The target was the SnoaL-like domain-containing protein from Psilocybe.

Target sequence: MSTSEITRQVAQEWFGYVQNHHYEKLDALATPTANWWVGGSKDKIPVAGDMPYPQRRQSTQQLNEGADKSSTELVGLTVDGSVAVLEVHRTLDGPGEKHYDTYAIVKLILNEEGKIQEVREYLDFFALFKYLGVPGF

Starting nanobody, numbered sequentially along the chain: QVQLVESGGGLVQPGGSLRLSCAASGFSITGYNMNWYRQVPGQGLEWVTSINVYGDADYADSVKGRFTVSRDNPKSTVSLQMNSLKPEDTGVYYCMARPVTNPYLLHWGQGTQVTVSS

Co-folded model of the target and the binder:
């Protein structure tokens, strides 16, 4: 298999586990030292910054499980070499009529062994902060 | 159930002092990193200070040496002593509690207004 074919397969598995709430399987796709970065100015954005992949995965799981309903749909997948870029549509319906319905970009970067070494996530902070109840949103 | 309530805000002249308090109810702050943020009119939310579960504090450069944060876990309260206040310290001050392991599980207070005006 080419590097791009391996990368596409891993990205599709990763997304499938997210979509189907198999969060425990996500850690096996990554190296023990993998990092999950969420974009934004870390000095002003309480969610942004680097975090060990297992810890961010657990945080994402808890956010989704805390919602009354959650869904994630794949809008597009682009692959080049060891890099996959996923566009996803996320919906959360939370307690107190909280609602999140917007899009994110998730970039997966694999090492030479086909394991995820880096996740870079770009998301809609206006939507997220409103959902989380951040003051001023 | 879970609630953070800030108090101690008000109007003060430049060079004055205020002490803010944040009281938690419905949970124990012991397992939480506690934070103060402020919202200045016309600007976004700005981090002011944090105090972790071990009592170690960190401060934004703009407030170092003037502000002191402290926590009282048995009383479930956090305090912010603000000295040598400047007009640029004017804003709504929010207390925020974050569990050590989850950046998405945020508890915010309602805020208290601090106005520094000559």
């Amino acid at each position: 298999m080419s590097t791009s074919e391996i990368t596409r397969q891993v990205a599709q598995e990763w997304f499938g586990y997210v979509q189907n709430h198999h969060y425990e399987k996500l850690d096996a796709l990554a190296t023990p030292t993998a990092n999950w970065w969420v974009g934004g100015s870390k000095d002003k954005i309480p969610v942004a910054g680097d975090m060990p992949y297992p810890q961010r995965r657990q945080s994402t799981q808890q956010l989704n499980e805390g919602a009354d309903k959650s869904s994630t749909e794949l809008v597009g997948l682009t692959v080049d070499g060891s890099v996959a870029v996923l566009e996803v549509h996320r919906t959360l319906d939370g307690p107190g009529e909280k609602h999140y319905d917007t899009y994110a970009i998730v970039k997966l970067i694999l090492n030479e062994e086909g394991k995820i070494q880096e996740v870079r996530e770009y998301l809609d902070f206006f939507a997220l902060f409103k959902y989380l109840g951040v003051p001023g949103f | 159930q879970v609630q953070l309530v800030e108090s101690g805000g008000g109007l003060v002249q430049p060079g004055g002092s205020l002490r803010l308090s944040c009281a938690a109810s419905g949970f124990s702050i012991t397992g939480y990193n506690m934070n103060w943020y402020r919202q200045v009119p016309g600007q976004g939310l700005e981090w002011v200070t944090s105090i972790n579960v071990y009592g170690d504090a960190d401060y934004a450069d703009s407030v170092k040496g003037r502000f002191t944060v402290s926590r009282d876990n048995p009383k479930s309260t956090v305090s912010l002593q603000m000295n040598s206040l400047k007009p640029e310290d004017t804003g709504v001050y929010y207390c925020m509690a974050r569990p050590v392991t989850n950046p998405y599980l945020l508890h915010w207070g309602q805020g208290t207004q601090v106005t520094v005006s000559s």

All structures and binding effects described here were predicted by computation, and none was measured.

Mutation of binder Asn102 to Ala, in CDR3, weakened predicted binding, and the starting design was retained. Asn102 had rested against target Ser59 and formed a hydrogen bond with target Gln62, both in a helix. Alanine lacks the amide for that bond, but the mutant could not be placed reliably, so its contacts were unknown.

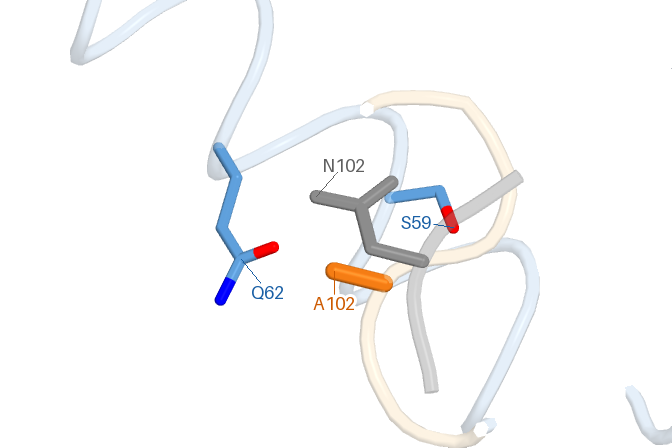
Asn102 to Ala beside target Ser59 and Gln62, with the old side chain gray, the new one orange and target residues blue. Only one of the repeated predictions is pictured each time, with dashes for its possible hydrogen bonds; the text follows the consensus of the predictions, so the two can differ.

Leu106 to Met, also in CDR3, was predicted to be advantageous and was carried forward. Leucine had touched target Pro46, and methionine kept that contact while reaching target Leu132. Its longer, unbranched side chain may have adapted better to this nonpolar surface.

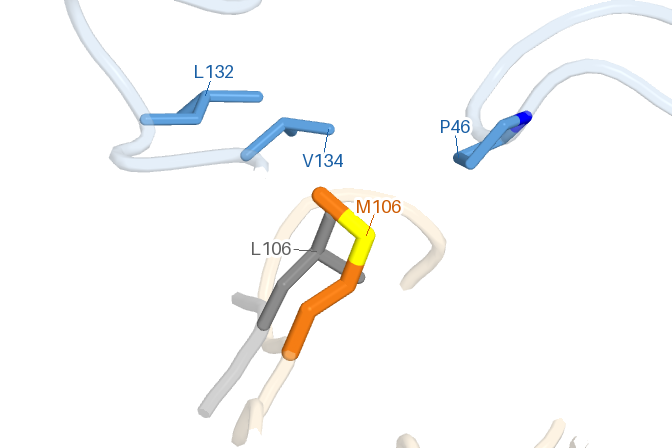
Leu106 to Met near target Pro46, Leu132 and Val134.

Asn102 to Gln together with Pro103 to Tyr was predicted to be tolerated, but offered no gain and was not kept. Gln102 touched target Gln62 without the earlier hydrogen bond or Ser59 contact. Tyr103 also left Ser59, but retained target Met51, reached Val47 and hydrogen-bonded to the Pro46 backbone, while binder Tyr104 gained a hydrogen bond to target Arg56. Gains and losses may have cancelled.

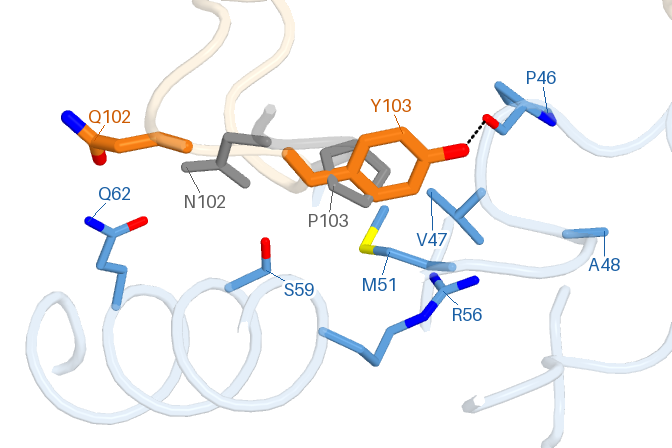
Asn102 to Gln and Pro103 to Tyr near target Pro46, Val47, Met51, Arg56, Ser59 and Gln62.

The calculation disfavored Met106 to Phe, so methionine stayed. The ring lay against target Ile45 and Val134 instead of Pro46 and Leu132. Target Pro46 also lost binder Tyr37 and gained binder Arg98. A rigid aromatic group apparently suited this site less well than a flexible chain.

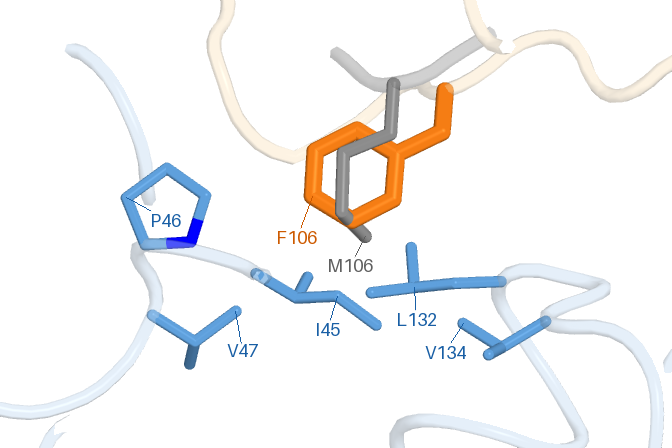
Met106 to Phe near target Ile45, Pro46, Leu132 and Val134.

Asp58 to Gln in CDR2, combined with Thr101 to Asn in CDR3, left predicted binding essentially unchanged, and neither was adopted. Binder position 58 made no persistent contact in either form. Position 101 bonded to target Ser59 through its backbone, an interaction that survived the change of side chain. Binder Arg98 again replaced Tyr37 against target Pro46, here without an evident net cost.

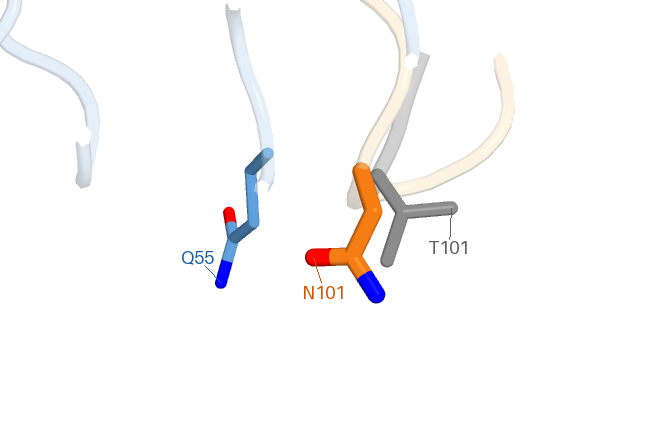
Thr101 to Asn near target Gln55.

Arg98 to Gln, in CDR3, gave a better predicted binder, which became the best design so far. Arginine had only grazed target Pro46 and Val47, and glutamine grazed Pro46. No new contact explained the gain, although a shorter, uncharged side chain may have been easier to accommodate beside these nonpolar residues.

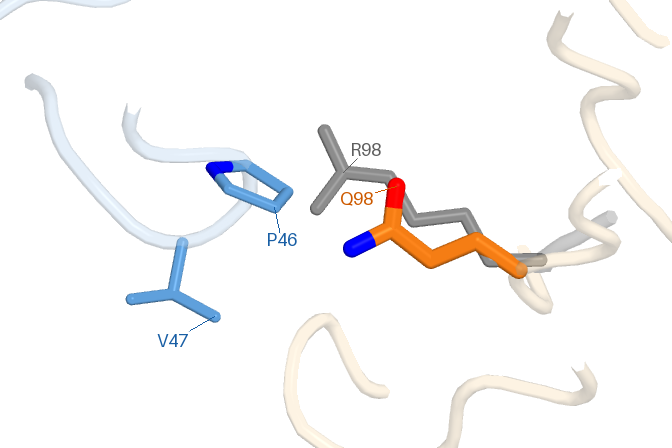
Arg98 to Gln near target Pro46 and Val47.

A mutant carrying Asn102 to Phe and Pro103 to Thr was less likely to bind, by the model, and was discarded. Phe102 lay against target Gln62 but lost the hydrogen bond and the Ser59 contact. Thr103 kept target Met51, lost Val47 and made a backbone hydrogen bond to Ser59. Either the lost amide or the loss of proline's rigidity could have been responsible.

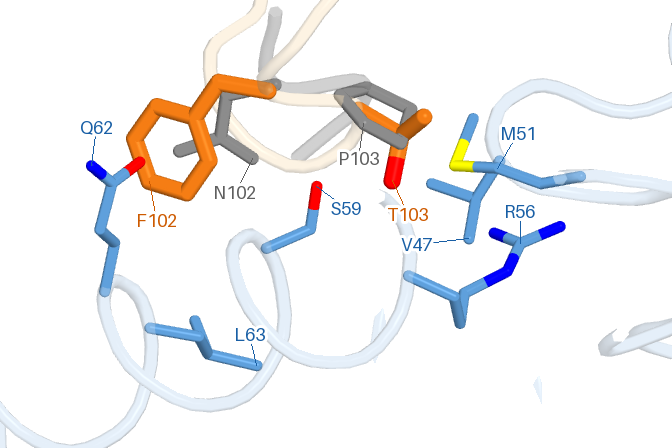
Asn102 to Phe and Pro103 to Thr near target Val47, Met51, Ser59 and Gln62.

Pro99 to Leu with Val100 to Ala was favored by the calculation, and both CDR3 mutations were carried forward. Neither new residue contacted the target consistently, and the backbone hydrogen bond from binder position 100 to target Gln55 disappeared. The contacts therefore did not explain the improvement, which may have reflected loop conformation and could not be assigned to either mutation.

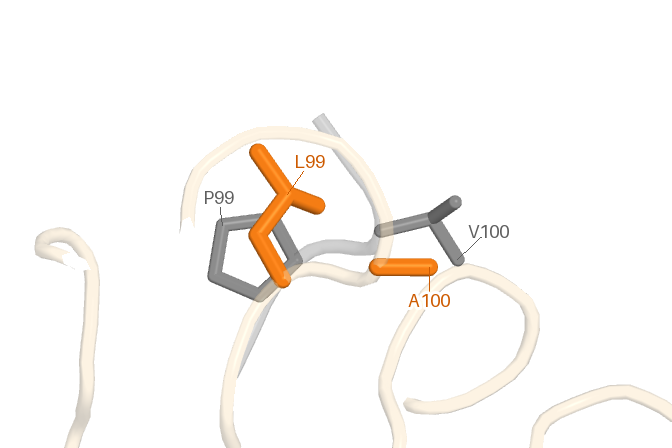
Pro99 to Leu and Val100 to Ala, with no target residue close enough to be drawn.

Predicted binding was much weaker with Asp58 to Ser and Tyr104 to Leu, and the pair was rejected. Binder position 58 still had no lasting contact. In CDR3, Leu104 met the same target residues as tyrosine, Val47, Ser59 and Leu63, but the hydrogen bond to Ser59 passed from the binder's Thr101 backbone to Asn102. Poorer filling of the site by leucine was a plausible cause, though it was not tested alone.

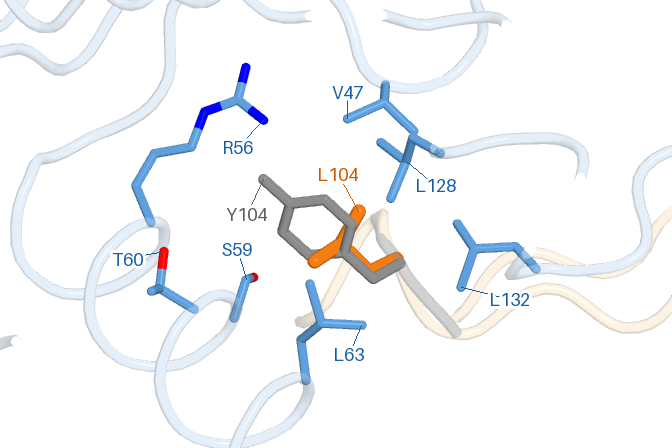
Tyr104 to Leu near target Val47, Ser59, Leu63 and Leu128.

Met96 to Val, at the base of CDR3, was predicted to be severely damaging and was not kept. Methionine had rested on target Pro46, whereas valine made no stable contact. The shorter, branched side chain was probably unable to reach the proline ring.

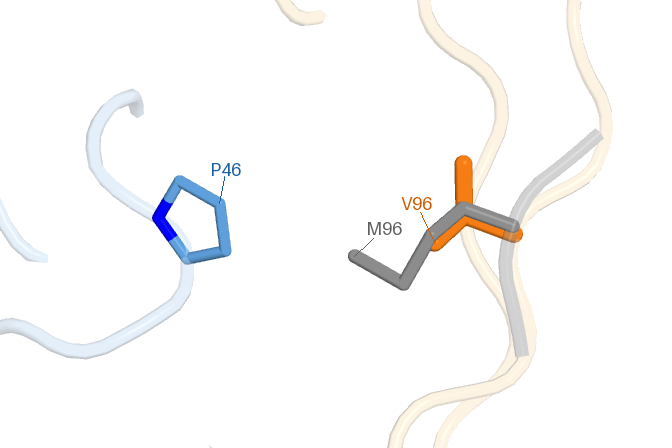
Met96 to Val beside target Pro46.

Pro103 to Phe produced a poorer predicted binder, so proline remained. Phenylalanine kept target Met51 and exchanged proline's contact with Ser59 for a backbone hydrogen bond. Binder Thr101 and Asn102 lost their interactions with Ser59, while Asn102 settled against target Gln62 and binder Tyr104 reached target Leu132. Proline may have helped hold the loop against the helix, although tyrosine had been tolerated here alongside Gln102.

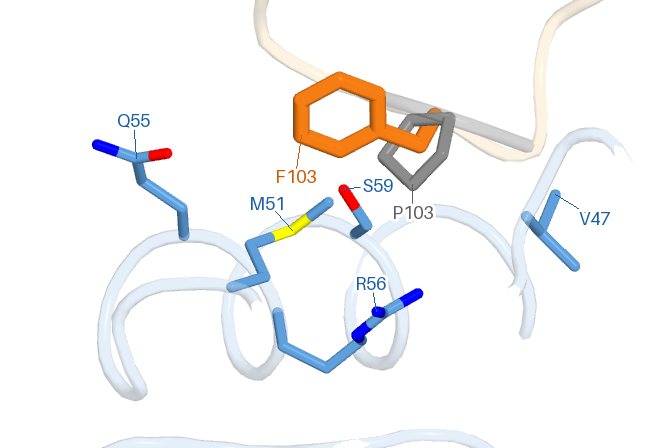
Pro103 to Phe near target Val47, Met51, Arg56 and Ser59.

Asn33 to Asp in CDR1 and Asp56 to Ser in CDR2 were together predicted to be tolerated, leaving the best design so far in place. Neither binder position engaged the target consistently before or after, in keeping with the lack of effect.

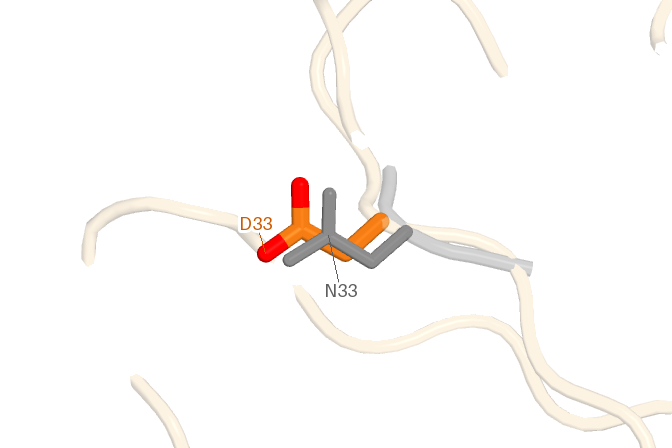
Asn33 to Asp, with no target residue close enough to be drawn.

Gln98 to Val with Tyr104 to Gln was strongly disfavored by the calculation and was dropped. Binder Gln98 had only brushed target Pro46 and Val47, whereas Tyr104 had lain against Val47, Ser59 and Leu63. No dependable binding arrangement emerged. Replacing the ring with a polar amide at a largely nonpolar site seemed the likelier cause, but the two effects were not separated.

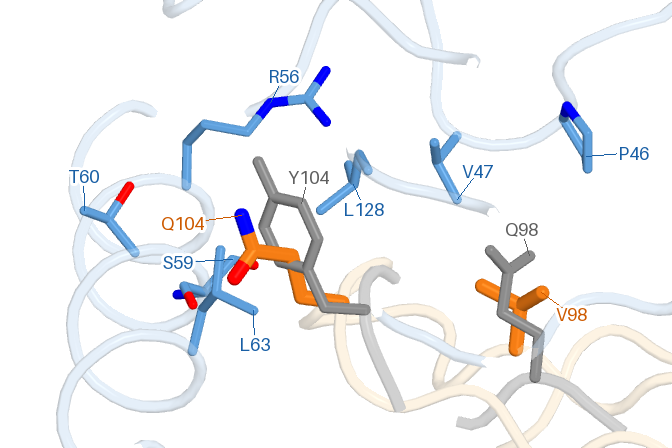
Gln98 to Val and Tyr104 to Gln near target Pro46, Val47, Ser59 and Leu63.

With Asn102 to Thr, the binder was far less likely to bind, by the model, and asparagine was retained. Threonine still touched target Ser59 and hydrogen-bonded to Gln62, and binder Pro103 gained contact with target Val47. These contacts did not account for the decline, which suggested that a hydrogen bond to Gln62 was not sufficient. Asparagine's particular shape or backbone preferences may have mattered.

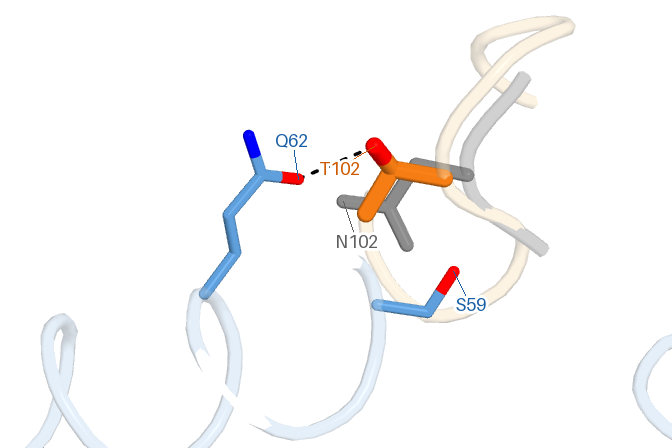
Asn102 to Thr beside target Ser59 and Gln62.

Gln98 to Trp was predicted to be damaging and was set aside. Tryptophan made fuller contact with target Pro46 than glutamine had, but binder Met106 left Pro46 and, with binder Trp108, met target Ile45. The binder's Thr101 backbone also lost its bond to target Ser59. The bulky ring appeared to gain its contact at its neighbors' expense.

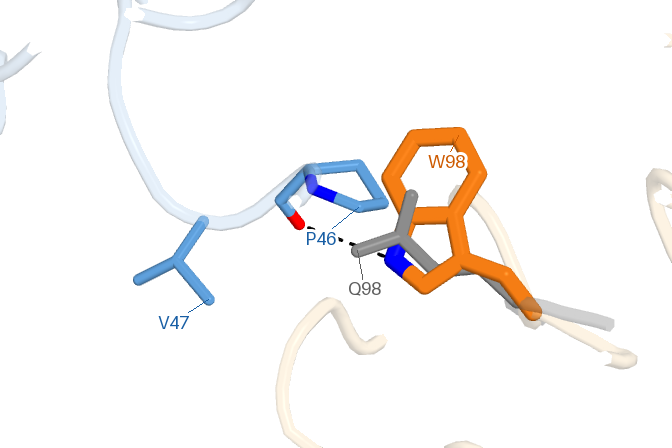
Gln98 to Trp near target Pro46 and Val47.

Asn102 to Gly combined with Tyr104 to Arg gave a much poorer predicted binder, which was not adopted. The binder shifted on the target, and Gly102 held neither of asparagine's partners, Ser59 and Gln62. Arg104 left the site formed by target Val47, Ser59 and Leu63 for salt bridges with target Asp50 and Glu118, close to the like charge of target Arg120. Binder Thr101, Pro103 and Met106 also lost contacts, and the new ion pairs evidently did not compensate.

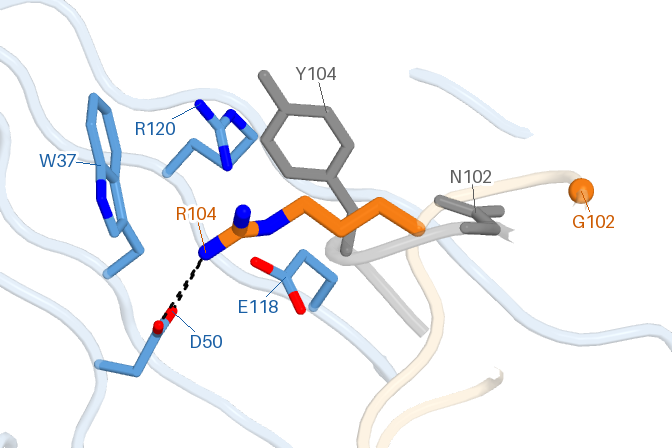
Asn102 to Gly and Tyr104 to Arg near target Trp37, Asp50, Glu118 and Arg120, with the earlier binder superposed on the mutant's pose.

Met106 to Pro greatly weakened predicted binding, and methionine was again kept. It had contacted target Pro46, but the mutant's position on the target was too uncertain to assign contacts. Proline has little reach and restricts the backbone, so it may have both vacated the site and distorted CDR3.

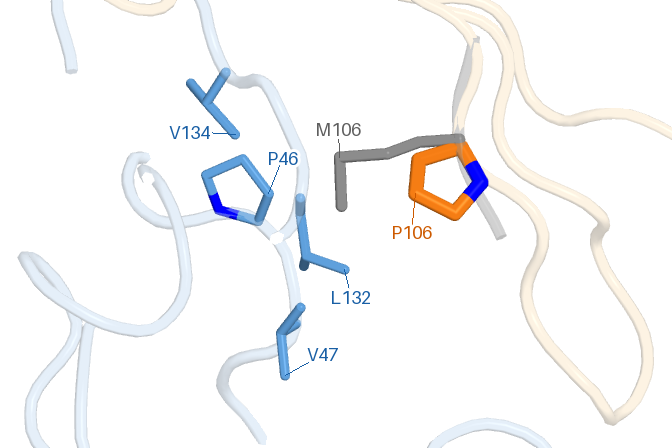
Met106 to Pro near target Pro46, Val47, Leu132 and Val134, with the mutant superposed on the earlier design's pose.

The calculation disfavored Asp58 to Trp, which was not retained. Neither residue made persistent contact with the target, so the interface offered no explanation. Added bulk or the lost charge may have acted indirectly.

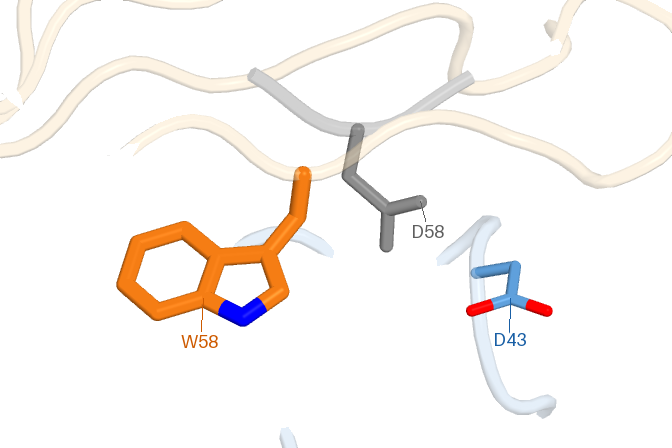
Asp58 to Trp near target Asp43.

The best design overall carried Arg98 to Gln, Pro99 to Leu, Val100 to Ala and Leu106 to Met. Its predicted binding was far stronger than that of the starting design, and its interface was modelled with confidence.

Final sequence: QVQLVESGGGLVQPGGSLRLSCAASGFSITGYNMNWYRQVPGQGLEWVTSINVYGDADYADSVKGRFTVSRDNPKSTVSLQMNSLKPEDTGVYYCMAQLATNPYLMHWGQGTQVTVSS

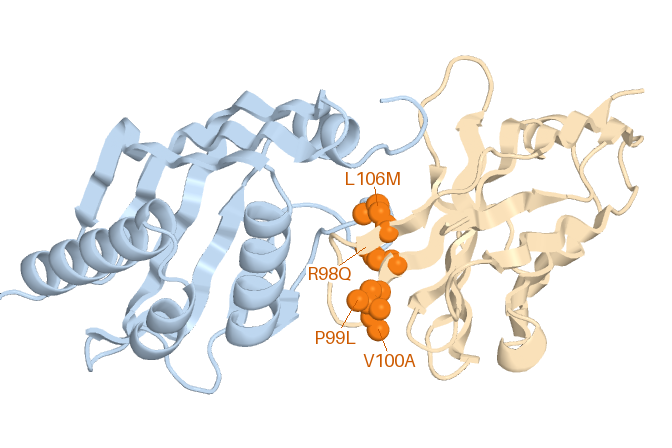
The final complex, with the target pale blue, the binder pale orange and side chains that differ from the start shown as orange spheres.

Overall, the predictions favored a CDR3 that covered the target loop at Pro46 and Val47 and the helix bearing Ser59, Gln62 and Leu63. Against Pro46, they preferred flexible, nonpolar methionines at binder positions 96 and 106, with modestly sized, neutral Gln98 nearby. Along the helix, they favored binder Asn102 beside target Ser59 and Gln62, Pro103 against Met51 and Ser59, and aromatic Tyr104 against Val47, Ser59 and Leu63. Position 101 contributed through its backbone, and Leu99 and Ala100 were favored as a pair without direct contact. The binder's framework aromatics completed the modelled interface, with Tyr37 on target Pro46, Trp47 on Asp43, Tyr94 on Pro135, and Trp108 on Val134 and Pro135. The calculations argued against valine at binder position 96, tryptophan at 58 or 98, alanine or threonine at 102, phenylalanine at 103, and phenylalanine or proline at 106. Every mutant lacking Tyr104 was also strongly disfavored, although each carried a second mutation.